# Side-chain variants of a nanobody against co-chaperonin GroES

The target was the bacterial co-chaperonin GroES.

Target sequence: MAKKKEKKIRPIGDKILVKRMVAEEKTQGGIIIPDSSQEKPLEGEVVSVGNGRSDNKGNVTPLTLKKGDKILFSKYGGNELSVGGEDLMIMEETDVLAIIG

Starting nanobody, numbered sequentially rather than by an antibody scheme: EVQLVESGGGVVQPGGSLRLSCAASGFRLRRHTMYWYRQAAGIERELIAYISFLGRLYYVDSVKGRFTISRDNSENTMYLQMNSLRAEDTGLYYCARIVLDDGDDFWFSEDNFHWGQGTLVTVSS

The two are predicted to dock like this:
């Protein structure tokens, strides 16, 4: 592989870039508990945020979310993307259900 | 504090096998893409394999079929099984992960990697 090039990703507007966190699958006594997150929101960490939401007058309201926030979000929100080996998601702030930490 | 400690390197004859370990502390290994790199003398580090946090595997052509990356999440350790070793495989082997800086943008750059100290593999007859 030749010299690796840098790649820079910046969400636009009210979008955020999220690194999805895999919920720890707990086994108690060696039993594999199936990931039933099909019914549960996904967890992630915000790695970048856009400049904010624009209104009709050109005012930009900064996003409430910030880099480092741990979030719950809808599995149907956002788009997956990969950068090198990194699996990320880009979504709107409105796809976020809660900040968890 | 994020730490990565490689081990398992050594001297082996061509055709031999080694198993490298990368023990992680300060973070959960399964939540991150983990990379293996190697560096021969006088050459830049080169990527040889990774396992994404979703389990997606990648190997460069020169090691494909001979090297196998795996991880043990309960031990917080990644492994590289190296079979059919060749003289060209000699080098210092590193594990790594990306560490995002405080900037507002996502940067994928090897300058943002946290590296272990490396473990030396020597393949000689």
């Amino acid at each position: 592989m030749a010299k690796k090039k840098e790649k820079k990703i910046r969400p636009i507007g009210d979008k955020i870039l999220v690194k999805r966190m895999v919920a720890e699958e707990k086994t108690q006594g060696g039993i594999i508990i199936p990931d039933s997150s099909q019914e549960k929101p996904l967890e992630g960490e915000v790695v970048s945020v856009g400049n904010g939401r624009s209104d009709n007058k050109g005012n930009v309201t900064p996003l409430t979310l910030k880099k480092g926030d741990k979030i719950l979000f809808s599995k149907y929100g956002g788009n997956e993307l990969s950068v090198g080996g990194e699996d990320l998601m880009i979504m709107e702030e409105t796809d976020v259900l809660a900040i968890i930490g | 504090e994020v730490q990565l400690v490689e081990s398992g390197g050594g001297v082996v004859q061509p055709g031999g096998s080694l198993r490298l370990s990368c023990a992680a502390s300060g973070f959960r290994l399964r939540r991150h893409t983990m990379y293996w790199y190697r560096q021969a003398a006088g050459i830049e580090r080169e990527l040889i394999a990774y396992i994404s946090f979703l389990g997606r595997l990648y190997y460069v052509d020169s090691v494909k079929g001979r090297f196998t990356i795996s991880r043990d999440n309960s031990e917080n350790t990644m492994y590289l099984q190296m079979n059919s070793l060749r003289a060209e495989d000699t080098g210092l082997y590193y594990c790594a992960r990306i560490v995002l800086d405080d900037g507002d943008d996502f940067w994928f750059s090897e300058d943002n990697f946290h590296w272990g100290q490396g473990t030396l593999v020597t393949v000689s007859s």

All structures and binding outcomes were computed predictions, with no experimental support.

## CDR1 and CDR2

With R28->N in the binder's CDR1, predicted binding was comparable to that of the starting design, which remained the baseline. Neither arginine nor asparagine kept a consistent contact with the target. Elsewhere, binder H32 lost its hydrogen bond to target K19 and binder D105 its packing against target R10, at no evident cost.

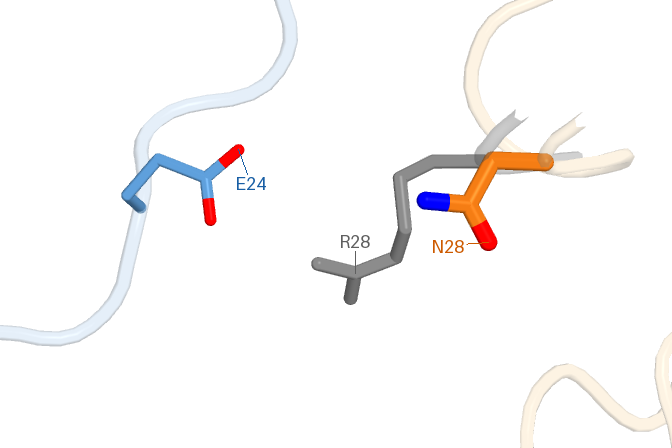
The R28->N swap, with the old side chain in gray, the new one in orange and target E24 in blue. Here and below, any dashes link polar atoms that lie close in one sampled model; the description keeps to bonds found in a majority of the models.

The swap R31->L, also in CDR1, loosened the modelled grip and was not kept. The arginine had only grazed target K19, M21, V22 and E24, yet the leucine variant could not be placed reliably on the target. Removing a positive charge near target E24 may have mattered, although such light contacts did not settle the question.

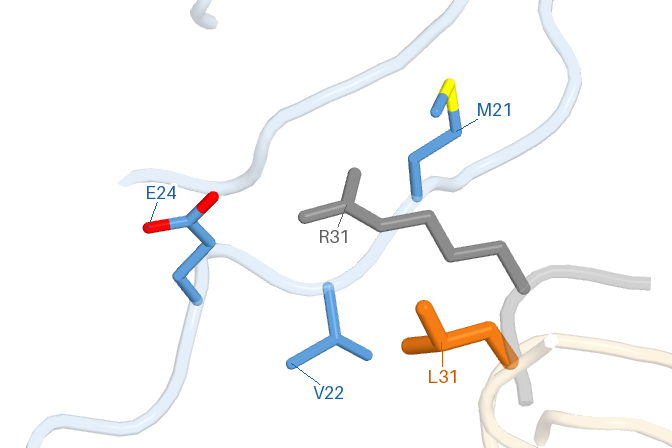
The R31->L swap with target M21, V22 and E24.

With Y58->Q in CDR2, the variant ranked below the baseline in predicted binding. The tyrosine had no persistent contact with the target, but the glutamine variant lacked a dependable binding geometry. The contacts did not explain this result, and the tyrosine was retained.

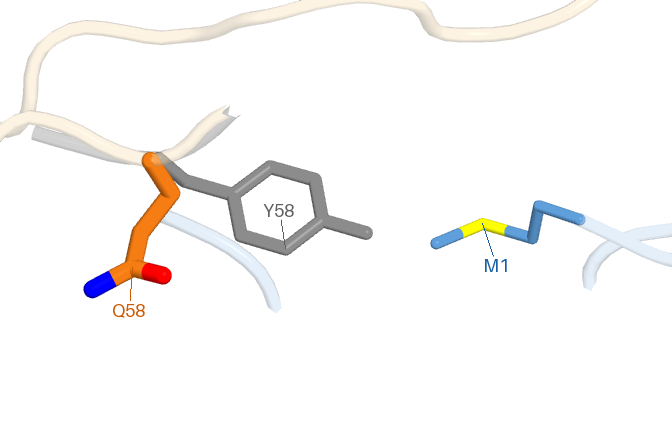
The Y58->Q variant laid onto the earlier design's pose, with target M1.

## Around target G85 and E86

Incorporating Y35->T in CDR1 reduced the expected affinity, so the baseline stood. The tyrosine had rested against target G85 and formed hydrogen bonds to its backbone and to target E86. With threonine, no well-defined complex emerged. Threonine also carries a hydroxyl, but was probably too short to deliver it to the same partners.

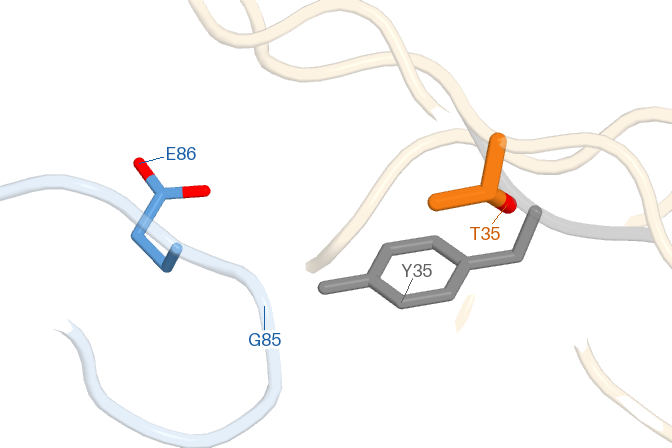
The Y35->T swap with target G85 and E86.

After I98->H in CDR3, computed binding moved upward, and this variant became the baseline. Both isoleucine and histidine lay against target E86, so no new contact accounted for the gain. A polar imidazole may simply have been a better neighbor for a carboxylate than a purely hydrocarbon side chain.

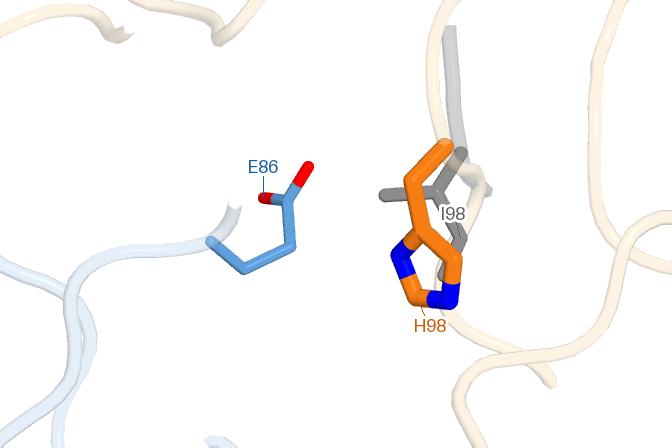
The I98->H swap with target E86.

When T33->K was made in CDR1, predicted binding was far poorer, and the swap was dropped. The threonine had fitted against target G85 and hydrogen-bonded to its backbone, whereas the lysine variant had no reliable placement. Glycine lets a partner approach the main chain closely, and a long, charged lysine probably could not be accommodated there, even with acidic target E86 nearby.

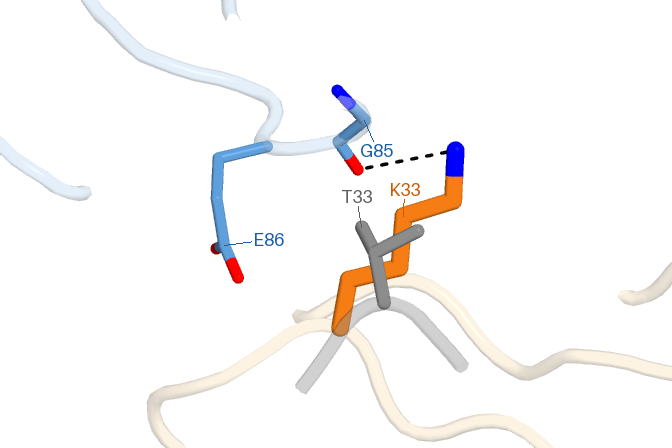
The T33->K swap with target G85 and E86.

## The target segments around V22 and K7

The CDR2 swap F53->A tightened the modelled grip and was carried forward with I98->H. The phenylalanine had pressed against target R20, M21, V22 and D87, while alanine only brushed target R20, V22 and D87. Binder L100 also gained packing against target K67. The bulky ring may have suited this partly charged surface poorly, or kept the other loops from settling. More contact at one position did not mean a better prediction overall.

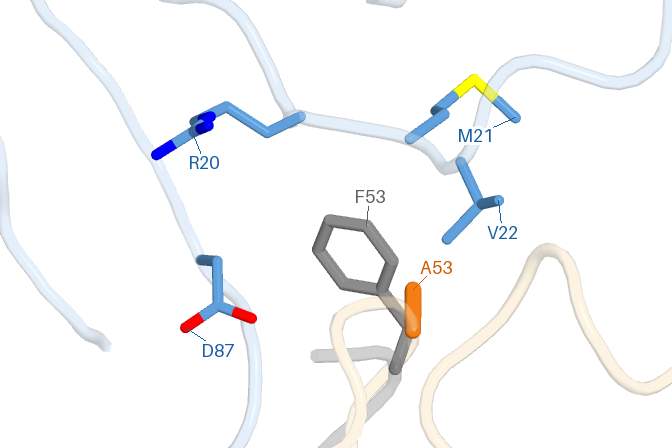
The F53->A swap with target R20, M21, V22 and D87.

With F108->E in CDR3, the variant fell far below the baseline in predicted binding and was set aside. The phenylalanine had covered target V83, G84 and E86 while its backbone hydrogen-bonded to that of target K7. Glutamate merely skimmed target K5, K7 and G84, and binder L100 and D101 lost contacts with target K67. The swap probably both removed a hydrophobic anchor and brought an unwelcome negative charge toward target E86.

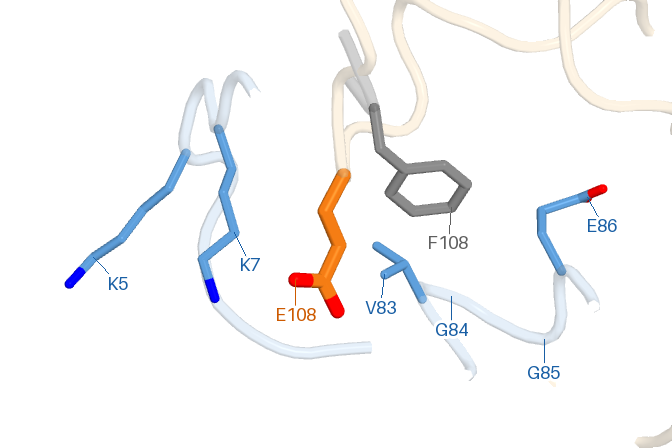
The F108->E swap with target K5, K7, V83, G84, G85 and E86.

Introducing R31->F in CDR1 lowered the expected affinity, and arginine stayed. In this baseline, binder R31 lay against target M21 and E24 and formed salt bridges with target E24 and E43. Phenylalanine preserved only the packing on the methionine, which suggested that nonpolar contact could not replace charge pairing. Binder Y35 also moved its hydrogen bond from the backbone of target G85 to that of G84.

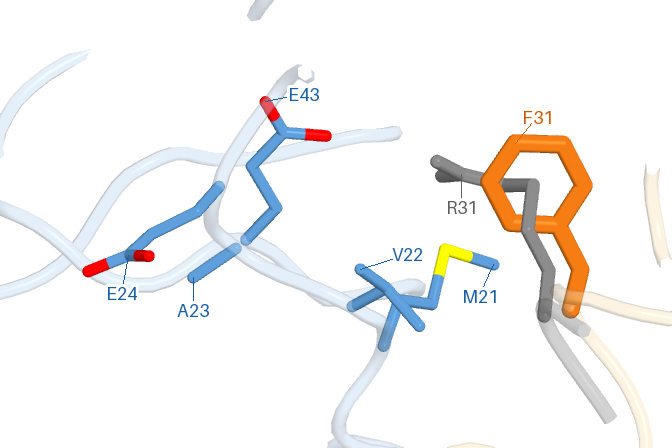
The R31->F swap with target M21, V22, A23, E24 and E43.

## CDR3 beside target K67 and K8

After L100->E in CDR3, computed binding moved neither up nor down, and the baseline was unchanged. Glutamate kept the leucine's packing against target V47 and K67 and added a salt bridge to the lysine. The cost of partly removing water from the carboxylate may have cancelled the benefit of that pairing.

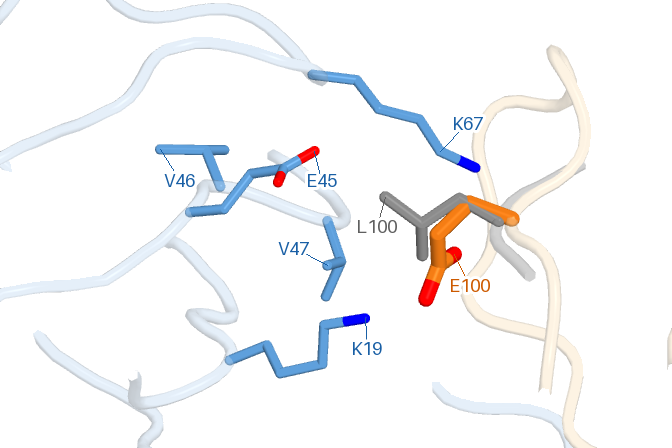
The L100->E swap with target K19, E45, V46, V47 and K67.

With L100->N at the same position, predicted binding was again comparable, and leucine was retained. Asparagine still lay against target K67, but exchanged the packing on target V47 for a hydrogen bond to its backbone. Nonpolar, acidic and neutral polar residues thus fared alike, suggesting a position tolerant of varied chemistry at roughly this size.

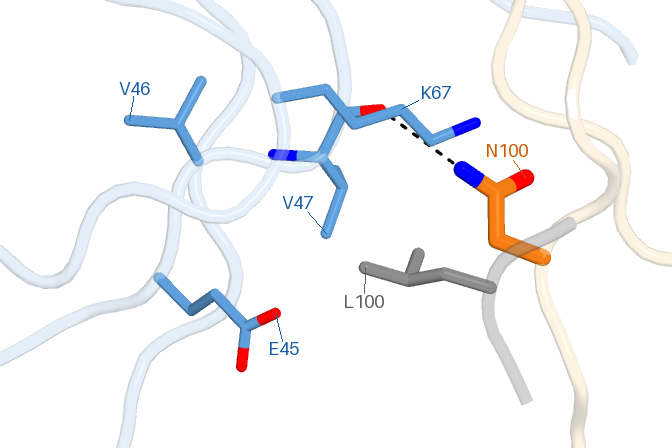
The L100->N swap with target E45, V46, V47 and K67.

Altering CDR3 by W107->T strengthened the modelled hold, and the swap joined I98->H and F53->A in the baseline. Threonine packed against target E6 and K8, as tryptophan had. Binder F106 gained packing against target E86, while binder D105 lost its salt bridges to target K8 and R10. These mixed changes offered no clear explanation, although a small polar residue plausibly suited the two charged neighbors better than a large indole.

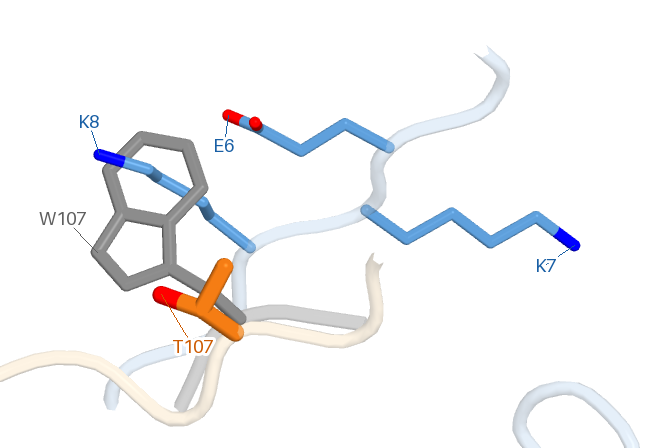
The W107->T swap with target E6, K7 and K8.

## Charged side chains across the loops

With R56->Q in CDR2, the variant ranked alongside the baseline in predicted binding and did not replace it. Arginine had formed a hydrogen bond to target S82 and a salt bridge with target D87, whereas glutamine made no lasting contact, so those interactions appeared dispensable. Binder Y35 again shifted from target G85 to G84, indicating that this rearrangement need not be costly in itself.

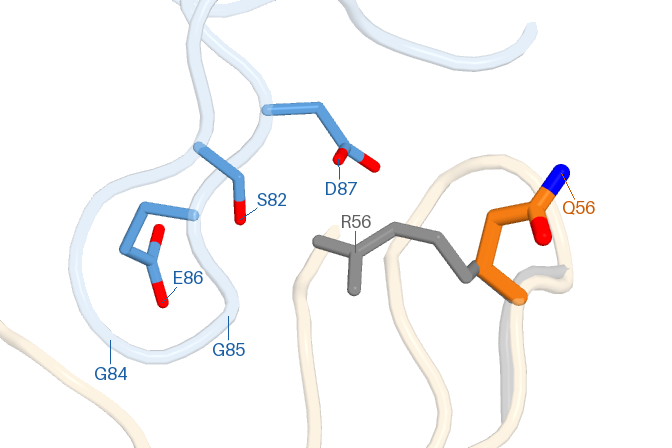
The R56->Q swap with target S82, G84, G85, E86 and D87.

Incorporating D104->G in CDR3 reduced the expected affinity, and the swap was discarded. Glycine kept the backbone hydrogen bond to target S48 but lost the aspartate's packing and salt bridge with target R10. Binder D105 came to lie against that arginine while giving up contacts with target K8 and K67. Both the missing charge and the added flexibility of glycine may have contributed.

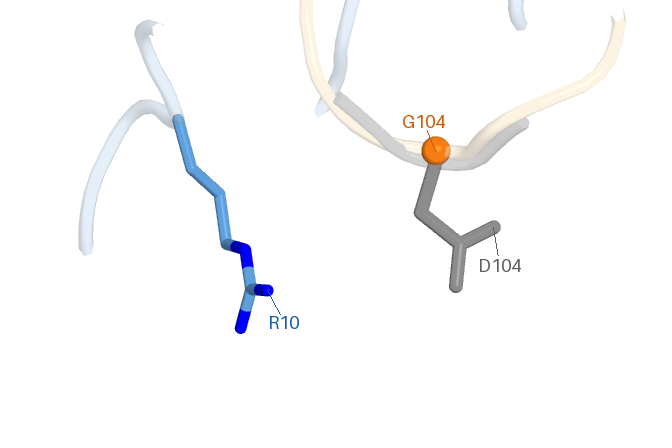
The D104->G swap with target R10.

When R31->L was made in CDR1 of the current baseline, computed binding moved sharply downward, and arginine was kept. Here it had packed against target M21 and E24, hydrogen-bonded to the backbone of target V22 and formed salt bridges with target E24 and E43. Leucine made only glancing contact with target K19, V22 and E24, and binder H32 lost its hydrogen bond to target K19. Every hydrophobic replacement tried here had fared worse, consistent with a need for positive charge near the two glutamates.

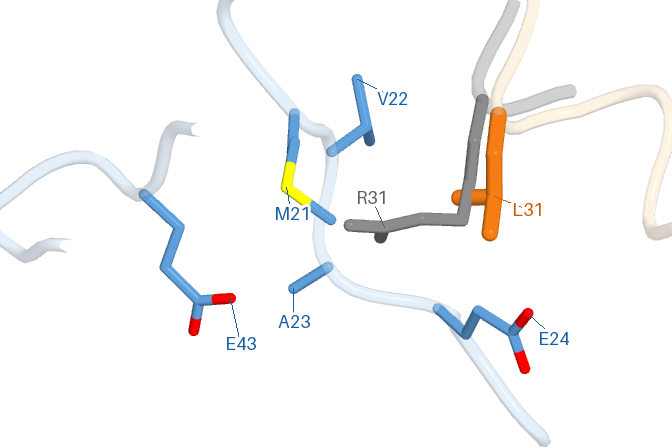
The R31->L swap with target M21, V22, A23, E24 and E43.

With E110->D in CDR3, predicted binding was much the same, and the baseline stood. Glutamate had only just reached target K5, and the shorter aspartate had no stable partner. The swap conserved the charge at a position that apparently contributed little.

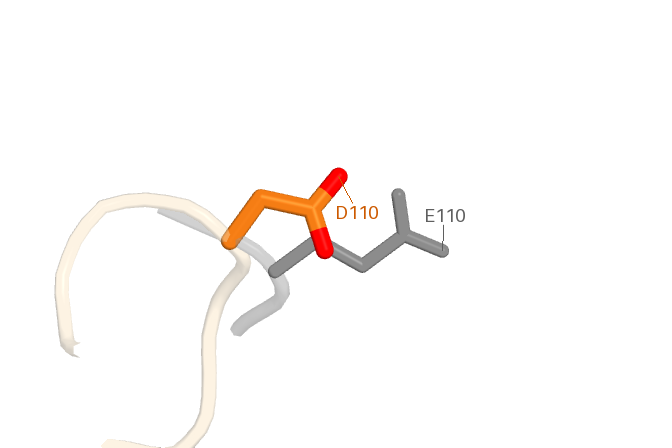
The E110->D swap, with no target residue close enough to be drawn.

## CDR1 at the target's G84–G85 loop

Applied to the current baseline, the CDR1 swap Y35->T greatly loosened the modelled grip and was rejected. Threonine retained none of the tyrosine's contacts with target G85 and E86. Binder T33 also lost its packing on target G85, and binder Y50 its hydrogen bond to the backbone of target G84. A new hydrogen bond from binder H98 to target E86 did not compensate. The tyrosine therefore seemed to support a wider network around this loop.

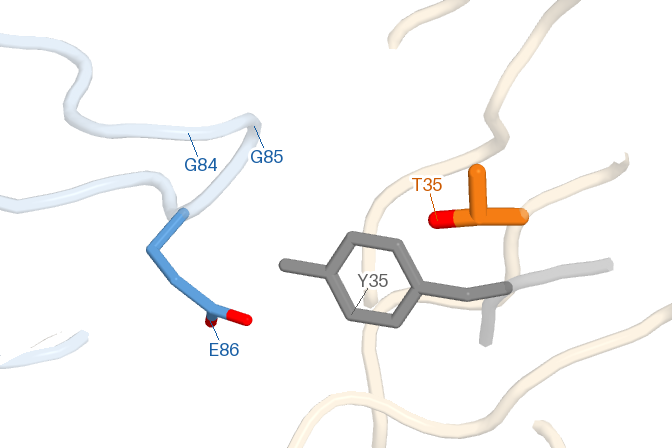
The Y35->T swap with target G84, G85 and E86.

With Y35->L, the variant ranked below the baseline in predicted binding and was not adopted. Leucine likewise failed to keep hold of target G85 and E86. Binder T33 gained a hydrogen bond to target E86, but binder Y50 lost its packing on target G84. Neither a short hydroxyl-bearing residue nor an aliphatic one sufficed, suggesting that the site favored tyrosine's combination of reach, ring and hydroxyl.

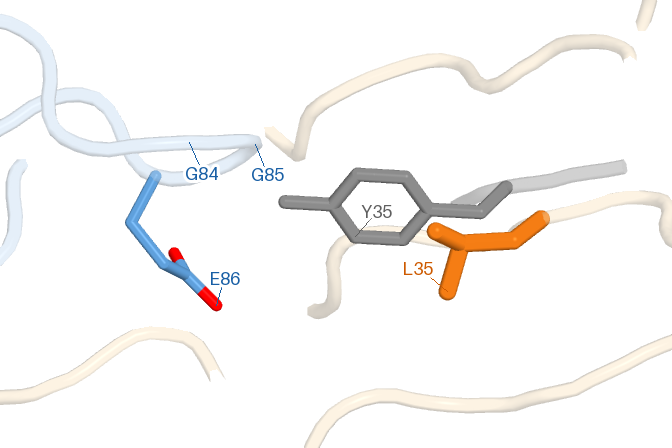
The Y35->L swap with target G84, G85 and E86.

## The interface as a whole

The best design carried I98->H/F53->A/W107->T. Its predicted binding ranked far above that of the start, and its interface was modelled with confidence.

Final sequence: EVQLVESGGGVVQPGGSLRLSCAASGFRLRRHTMYWYRQAAGIERELIAYISALGRLYYVDSVKGRFTISRDNSENTMYLQMNSLRAEDTGLYYCARHVLDDGDDFTFSEDNFHWGQGTLVTVSS

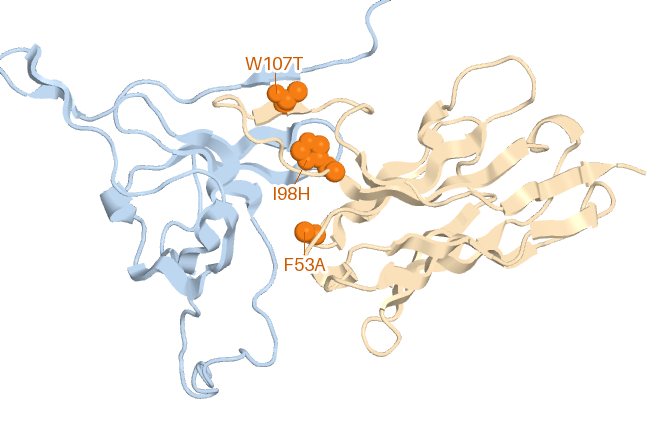
The final complex, with the target in pale blue, the binder in pale orange and the side chains that differ from the start as orange spheres.

The predictions favored a binder that enclosed the target's G84–G85 loop and adjacent E86, using tyrosine at binder position 35, a compact threonine at 33 and histidine at 98. In CDR3, binder F108 supplied aromatic packing around target V83 and backbone pairing with target K7. Binder F106 similarly paired with target I9 and lay among hydrophobic residues, although it was never varied. Charge was favored at particular sites: arginine at binder position 31 for target E24 and E43, and aspartate at 104 for target R10.

Smaller residues were preferred to large aromatics at binder positions 53 and 107, while positions 28, 56, 100 and 110 tolerated the swaps tried. The predictions argued against hydrophobic residues at binder position 31, lysine at 33, shorter side chains at 35, glycine at 104 and an acid at 108. They also favored keeping binder Y58, despite its lack of steady contact with the target.